How can a binder grip a surface that is already comfortable in water? That is the problem posed by this site on the heat-stable 19 kDa antigen of Coccidioides immitis, where hydroxyls, amides and charges surround a few aromatic rings. Covering a polar group costs it some of its water, and the binder has to offer something in return.

Target sequence: TPLASTTDLSYDTHYDDPSLALSGVTCSDGDNGMITKGYNTAGEIPNYPHVGGAFTVETWNSPNCGKCYKVTYNAKTIFLTAIDHSNSGFNIAKKSMDVLTNGRAEELGRIKVTYEEVASSLCGLK

Starting design, a helical minibinder of 94 residues: QKKYTFEELSKLIDKVLEEAIKEFYEKFGKKYSRKELDKALKKFLKKFSGDTHVARKILNDMDDISEEEWHKLYKKINEAERVIKEKAEELLNQ

All structures and outcomes here are computed from a structural model, so they are likely but untested by experiment. Each variant is compared with the running best, which at first is the starting design.

## H71I

The binder's H71, on helix 3, just grazes target L108 and R110. Suppose someone swaps in H71I: is that an upgrade for binding? No, it is a predicted downgrade. The binder no longer settles into a reliable position on the target, a result that the histidine's faint contacts do not explain.

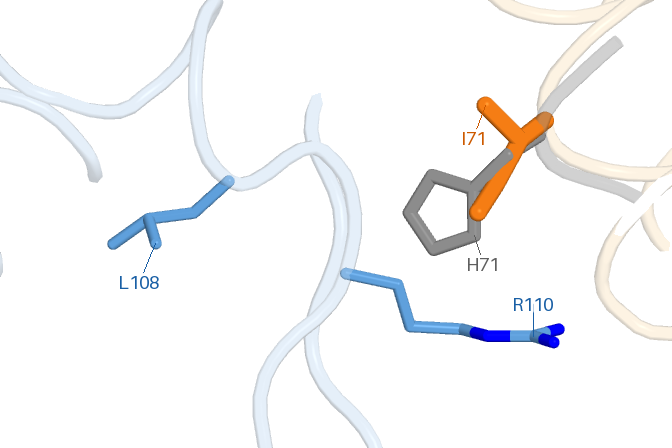
H71I is shown with the old side chain in gray, the new one in orange, and target L108 and R110 in blue. Here and below, any dashes link polar atoms that lie close in one sampled model; the text goes by what most predictions agree on, which may be fewer bonds.

## H53N

On binder helix 2, H53 hydrogen-bonds to target D12 and rests against D12, H14 and Y15. Does H53N weaken or strengthen binding? It weakens it in the prediction, and the binder's placement becomes uncertain. Asparagine can still form hydrogen bonds, but it probably cannot replace a ring fitted against the target's aromatic side chains.

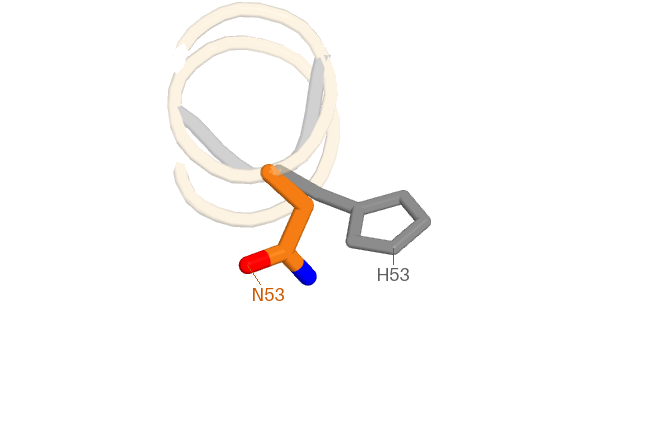
H53N is shown with the old binder laid onto the new pose and no target residue near enough to draw.

## N60Q

The binder's N60, also on helix 2, hydrogen-bonds to target S10. Relative to the running best, would N60Q be expected to raise or lower binding? Neither; it likely leaves binding about the same, and the edit is not kept.

The longer amide hydrogen-bonds to target S86 and the backbone of N87, and lies against N91. Binder K57 gains hydrogen bonds to target H85 and N87. However, binder D61 loses its bond to N87, and binder H53 loses its packing against target D12 and Y15. The gains and losses appear to cancel.

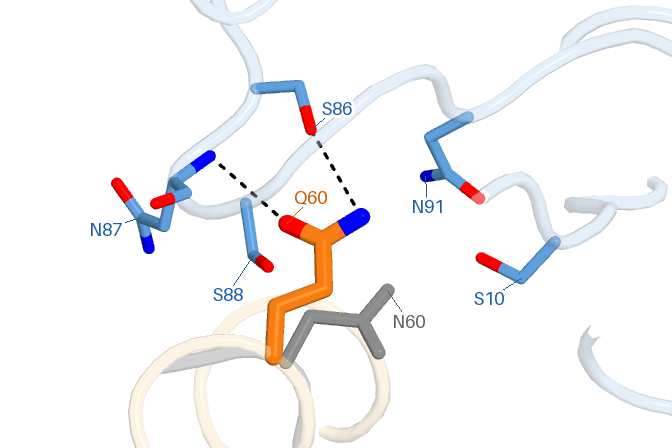
N60Q is shown with target S10, S86, N87, S88 and N91.

## W70R

W70, on binder helix 3, lies across target S10, G109 and R110. What is the expected affinity change for the W70R variant? A decrease, with no dependable bound arrangement. The likely cost is the broad ring that covers this patch, and a positive charge beside target R110 may add repulsion.

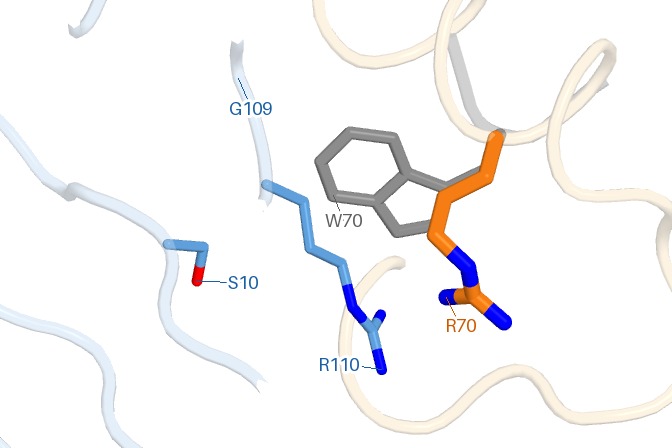
W70R is shown with target S10, G109 and R110.

## N60T

Suppose N60T replaces the binder asparagine that hydrogen-bonds to target S10. Would that be an upgrade? No, modelled binding takes a downgrade, and the new contacts cannot be read with confidence. Threonine branches close to the backbone, so it may reach the target poorly while also suiting the helix badly.

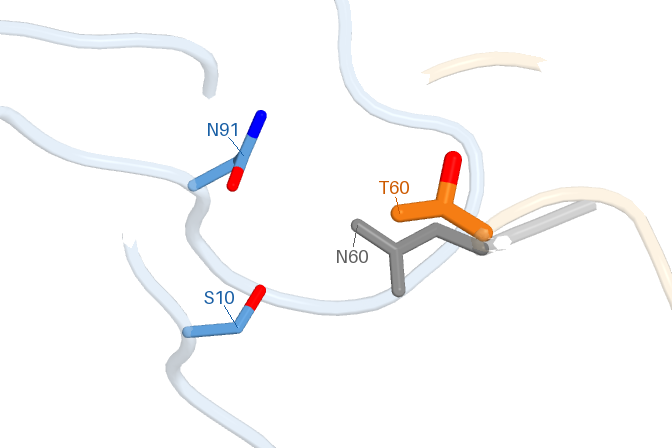
N60T is shown with target S10 and N91.

## F6Y

The binder's F6 sits on helix 1 and has no consistent contact with the target. Does F6Y weaken or strengthen binding? It is predicted to weaken it, leaving the docking unresolved. Interface contacts offer no explanation, though the added hydroxyl might disturb the binder's own packing.

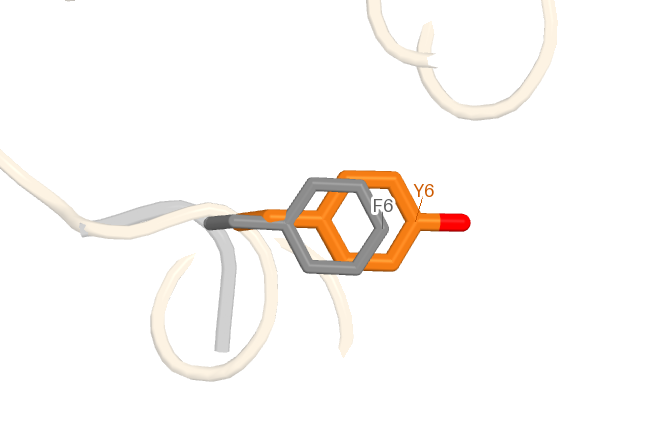
F6Y is shown with no target residue close enough to draw.

## R56I

R56, on binder helix 2, leans against target D12. Would R56I be expected to raise or lower binding? Lower it, most likely, and no clear binding mode emerges. A long, positive side chain is a natural neighbour for aspartate, and isoleucine presumably lacks both the reach and the charge that suit this spot.

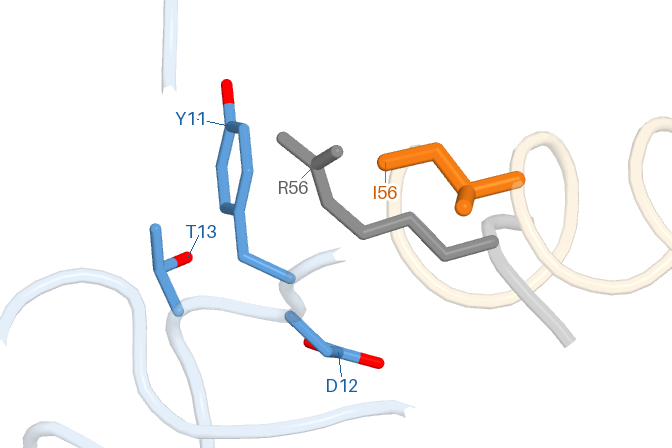
R56I is shown with target Y11, D12 and T13.

## H71M

H71M puts a flexible, nonpolar side chain where the binder's histidine brushes target L108 and R110. What affinity change is expected? Probably a decrease, though with some doubt. The complex is poorly defined, as with isoleucine. Both results hint that a nonpolar residue is unhelpful here, but the contacts do not say why.

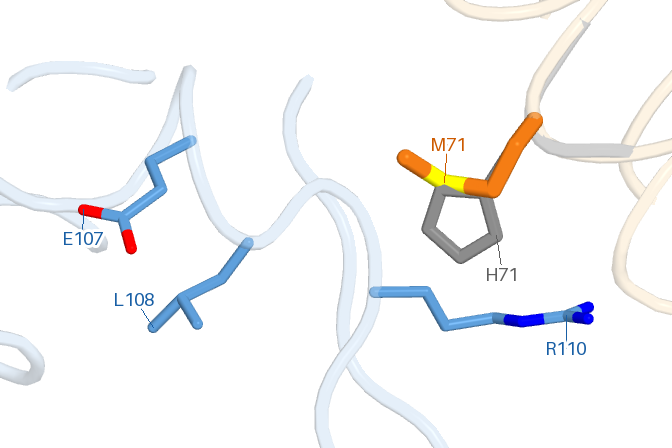
H71M is shown with target E107, L108 and R110.

## W70I

Suppose W70I replaces the binder ring that covers target S10, G109 and R110. Is that an upgrade for binding? No, the computed result is a downgrade, with no trustworthy placement. Since uncharged isoleucine falls short as arginine does, the size and flatness of tryptophan are probably what matter.

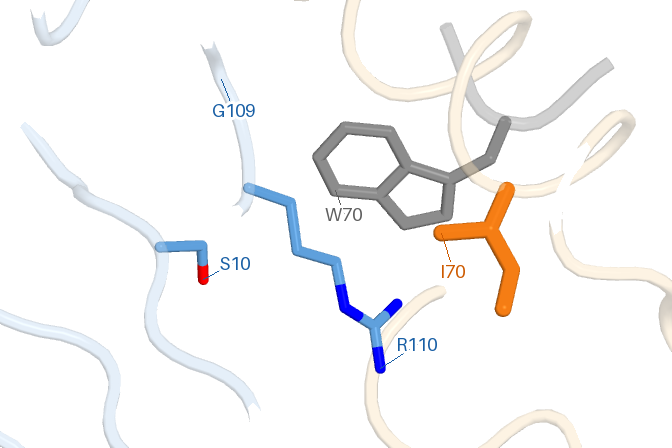
W70I is shown with target S10, G109 and R110.

## D61L

D61, on binder helix 2, sits against target N87 and hydrogen-bonds to it. Does D61L weaken or strengthen binding? Predicted binding weakens, and the binder finds no settled position. Leucine has a similar shape but offers nothing to the target's amide, which may favor a polar neighbour.

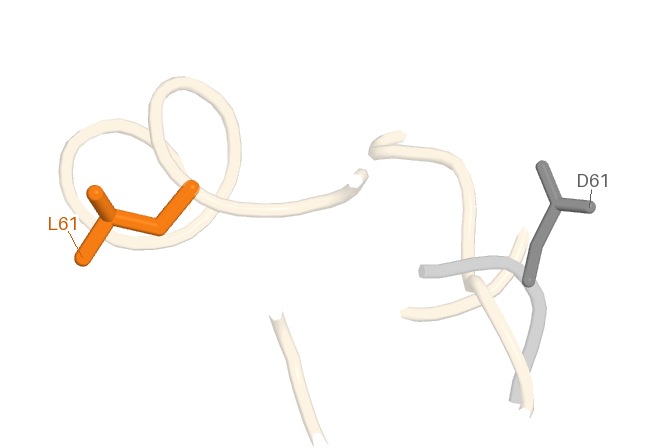
D61L is shown with the old binder laid onto the new pose and no target residue near enough to draw.

## K46L

The binder's K46, on helix 2, makes only glancing contact with target D17 and S19. Relative to the running best, should K46L raise or lower binding? Neither; predicted binding is essentially unchanged, and the lysine stays. Leucine still skims target D17, while binder D61 loses its hydrogen bond to target N87. Neither that bond nor the lysine's charge seems decisive here.

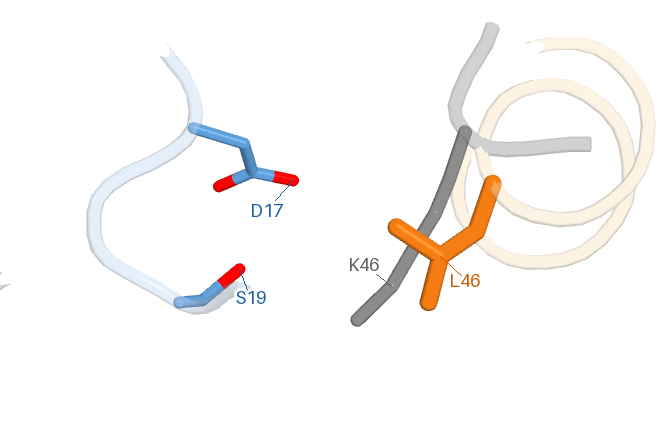
K46L is shown with target D17 and S19.

## S49Q

S49, on binder helix 2, lies just within reach of target T13 and H14. What is the expected affinity change for S49Q? A decrease, and the bound arrangement becomes unclear. Glutamine may be too bulky for this edge of the interface, although the serine's light contacts give little evidence.

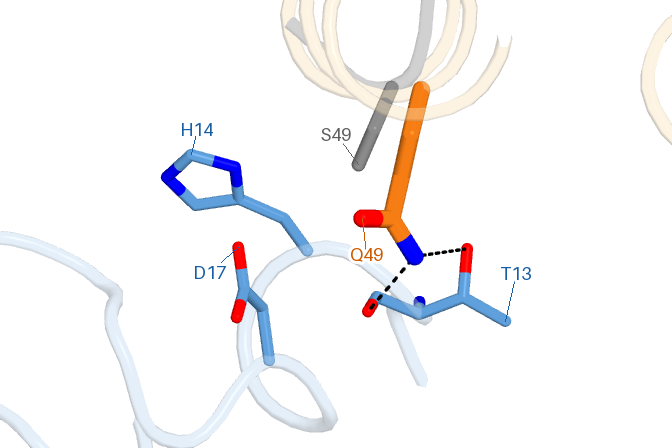
S49Q is shown with target T13, H14 and D17.

## G50N

G50, next along binder helix 2, only brushes target H14. Suppose someone swaps in G50N: would binding get an upgrade? Yes, a predicted upgrade, and this variant becomes the running best.

The asparagine touches target H14 just as lightly, so its contacts do not explain the gain. Glycine leaves a backbone unusually flexible, and replacing it may steady the helix that carries the binder's H53 and R56.

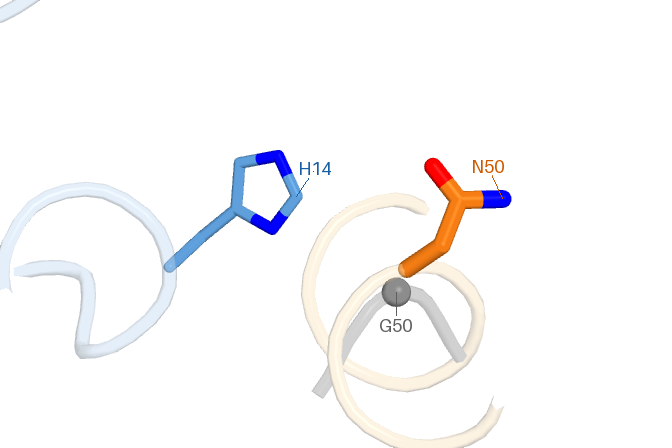
G50N is shown with target H14.

## H53S

With G50N in place, H53S removes the binder ring that hydrogen-bonds to target D12 and nestles against D12, H14 and Y15. Does this weaken or strengthen binding? It greatly weakens predicted binding, and no convincing complex forms. Serine, like asparagine, is polar but has no ring, which suggests that this position needs shape as well as hydrogen bonding.

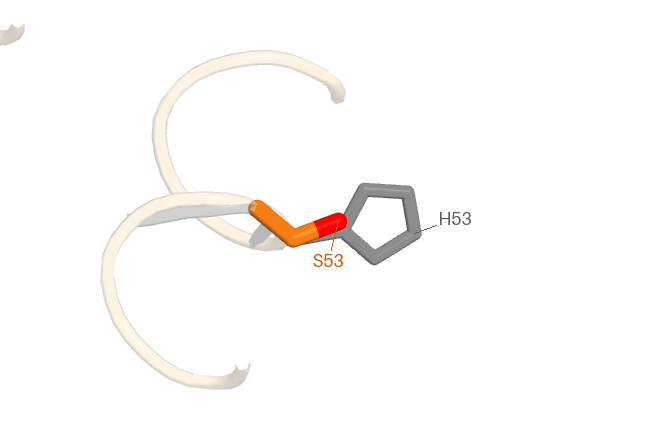
H53S is shown with the old binder laid onto the new pose and no target residue near enough to draw.

## S49K

In the running best, the binder's S49 hydrogen-bonds to target H14. Would S49K be expected to raise or lower binding? Lower it, most likely, and by a lot. The binder's location on the target becomes doubtful. Lysine and glutamine are both much longer than serine, so a small side chain probably fits best beside the target's histidine.

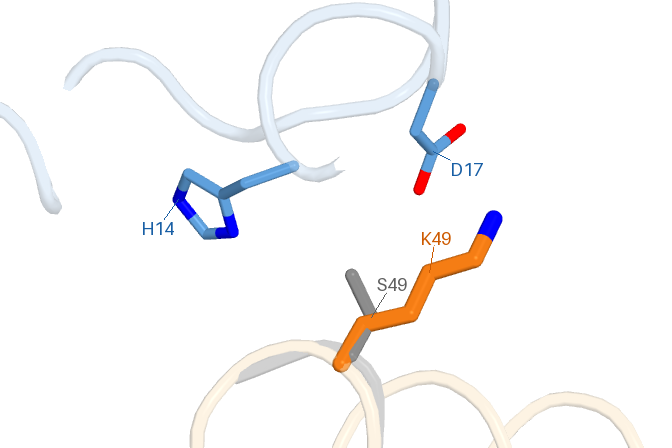
S49K is shown with target H14 and D17.

## N60L

The binder's N60 now only skirts target S10, N87, S88 and N91. What is the expected affinity change for the N60L variant? A large increase, and the running best becomes G50N+N60L.

Leucine settles against target S88 and N91. The backbone of binder K57 gains a hydrogen bond to target N87, while binder D61 loses its own. Even polar residues offer surfaces to pack against, and leucine probably fills this space while supporting the helix. Threonine is shorter and less suited to helices, and glutamine brings a polar tip that is costlier to bury, though both are assessed without G50N.

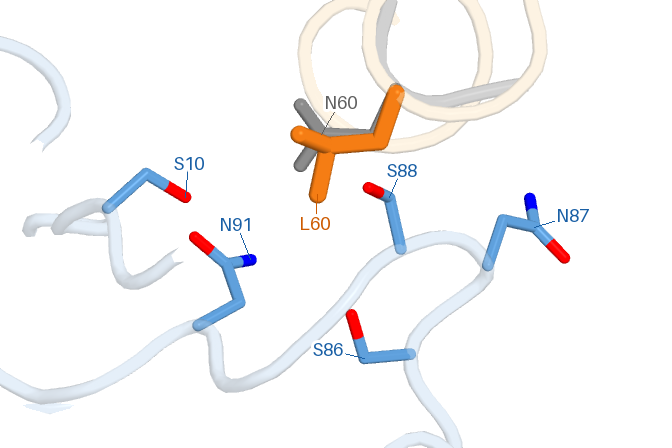
N60L is shown with target S10, S86, N87, S88 and N91.

## D61Q

The binder's D61 now rests on target N87 without a hydrogen bond. Suppose D61Q goes in: is that an upgrade? No, predicted binding is more of a wash, and the edit is not carried forward. Glutamine keeps the contact with N87, and binder E81 gains packing against target T13. Together with the earlier leucine result, this suggests that polarity matters more here than charge.

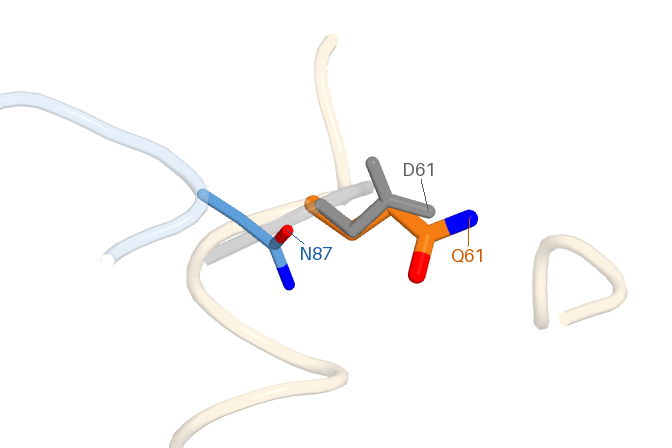
D61Q is shown with target N87.

## E81N

E81, on binder helix 3, hydrogen-bonds to target T13. Does E81N weaken or strengthen binding? It sharply weakens modelled binding, so the glutamate stays.

Asparagine makes no lasting contact with the target, probably because it is too short. Binder S49, R56 and K57 also lose their hydrogen bonds to target H14, T13 and N87, respectively. New bonds from binder D61 to target N87, and from binder Y74 to target Y11 and the E106 backbone, apparently cannot compensate. The glutamate may help hold the whole interface in register.

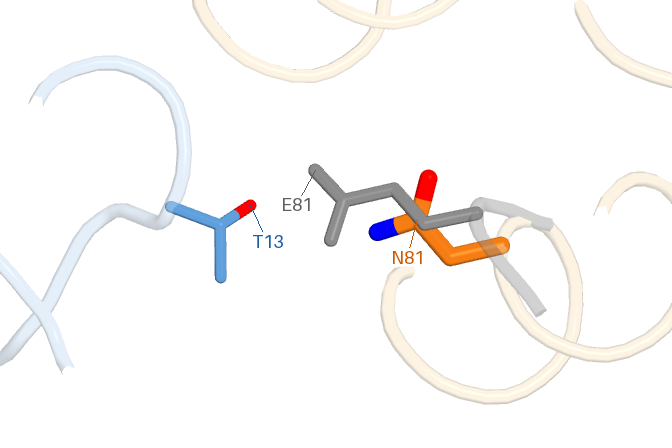
E81N is shown with target T13.

## N78A

N78, on binder helix 3, hydrogen-bonds to target Y11. Relative to the running best, would N78A be expected to raise or lower binding? Raise it, most likely, and the edit is kept.

Alanine gives up that bond and tucks against target E106. Binder R56 gains packing against target Y11, and binder E81 against target T13, although binder S49 loses its bond to target H14. A small, helix-favoring residue may let the surfaces fit more closely, which can be worth more than a hydrogen bond that water could also supply.

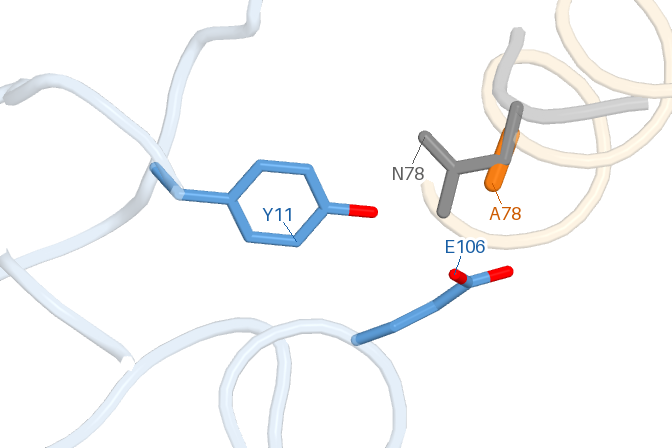
N78A is shown with target Y11 and E106.

## The best design overall

Which design comes out on top? It is G50N+N60L+N78A, which has a confidently modelled interface and is predicted to bind far better than the start.

Its sequence: QKKYTFEELSKLIDKVLEEAIKEFYEKFGKKYSRKELDKALKKFLKKFSNDTHVARKILLDMDDISEEEWHKLYKKIAEAERVIKEKAEELLNQ

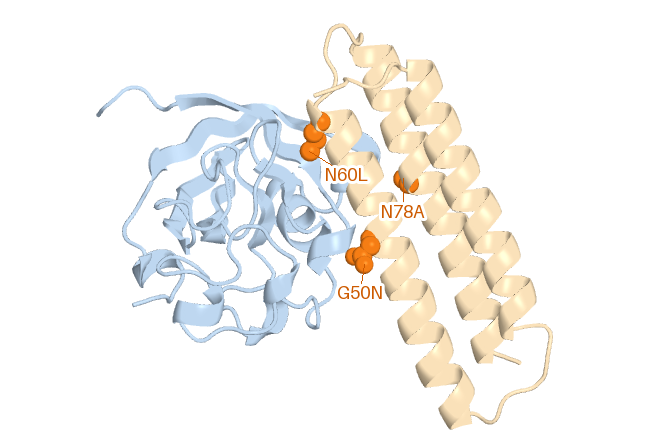
The whole final complex is shown with the target in pale blue, the binder in pale orange, and the side chains of G50N+N60L+N78A as orange spheres.

## What does this target want from a binder?

The predictions favor two helices that combine close packing with well-placed polar groups. On binder helix 2, they favor a histidine ring at 53 against target D12, H14 and Y15, and a long, positive arginine at 56, which in the final design forms a salt bridge with target D12 and a hydrogen bond to T13. Leucine suits binder position 60, against target S88 and N91. Around these, the binder does best with a small serine at 49, asparagine over glycine at 50, and a polar residue at 61. Binder K46 ends up in a salt bridge with target D17, though leucine is tolerated there in the starting design.

On binder helix 3, the predictions favor a broad tryptophan at 70 over target G109 and R110, a small alanine at 78 beside target E106, and a glutamate at 81 that reaches target T13. Binder E67 pairs with target R110, and binder Y74 lies against target Y11, but no variant tests either.

The predictions argue against removing the binder's rings at 53 and 70, shortening 56 or 81, lengthening 49, or placing threonine at 60 or tyrosine at 6. They also discourage adding nonpolar side chains indiscriminately: leucine helps at 60 but hurts next door at 61, and neither isoleucine nor methionine appears to suit 71.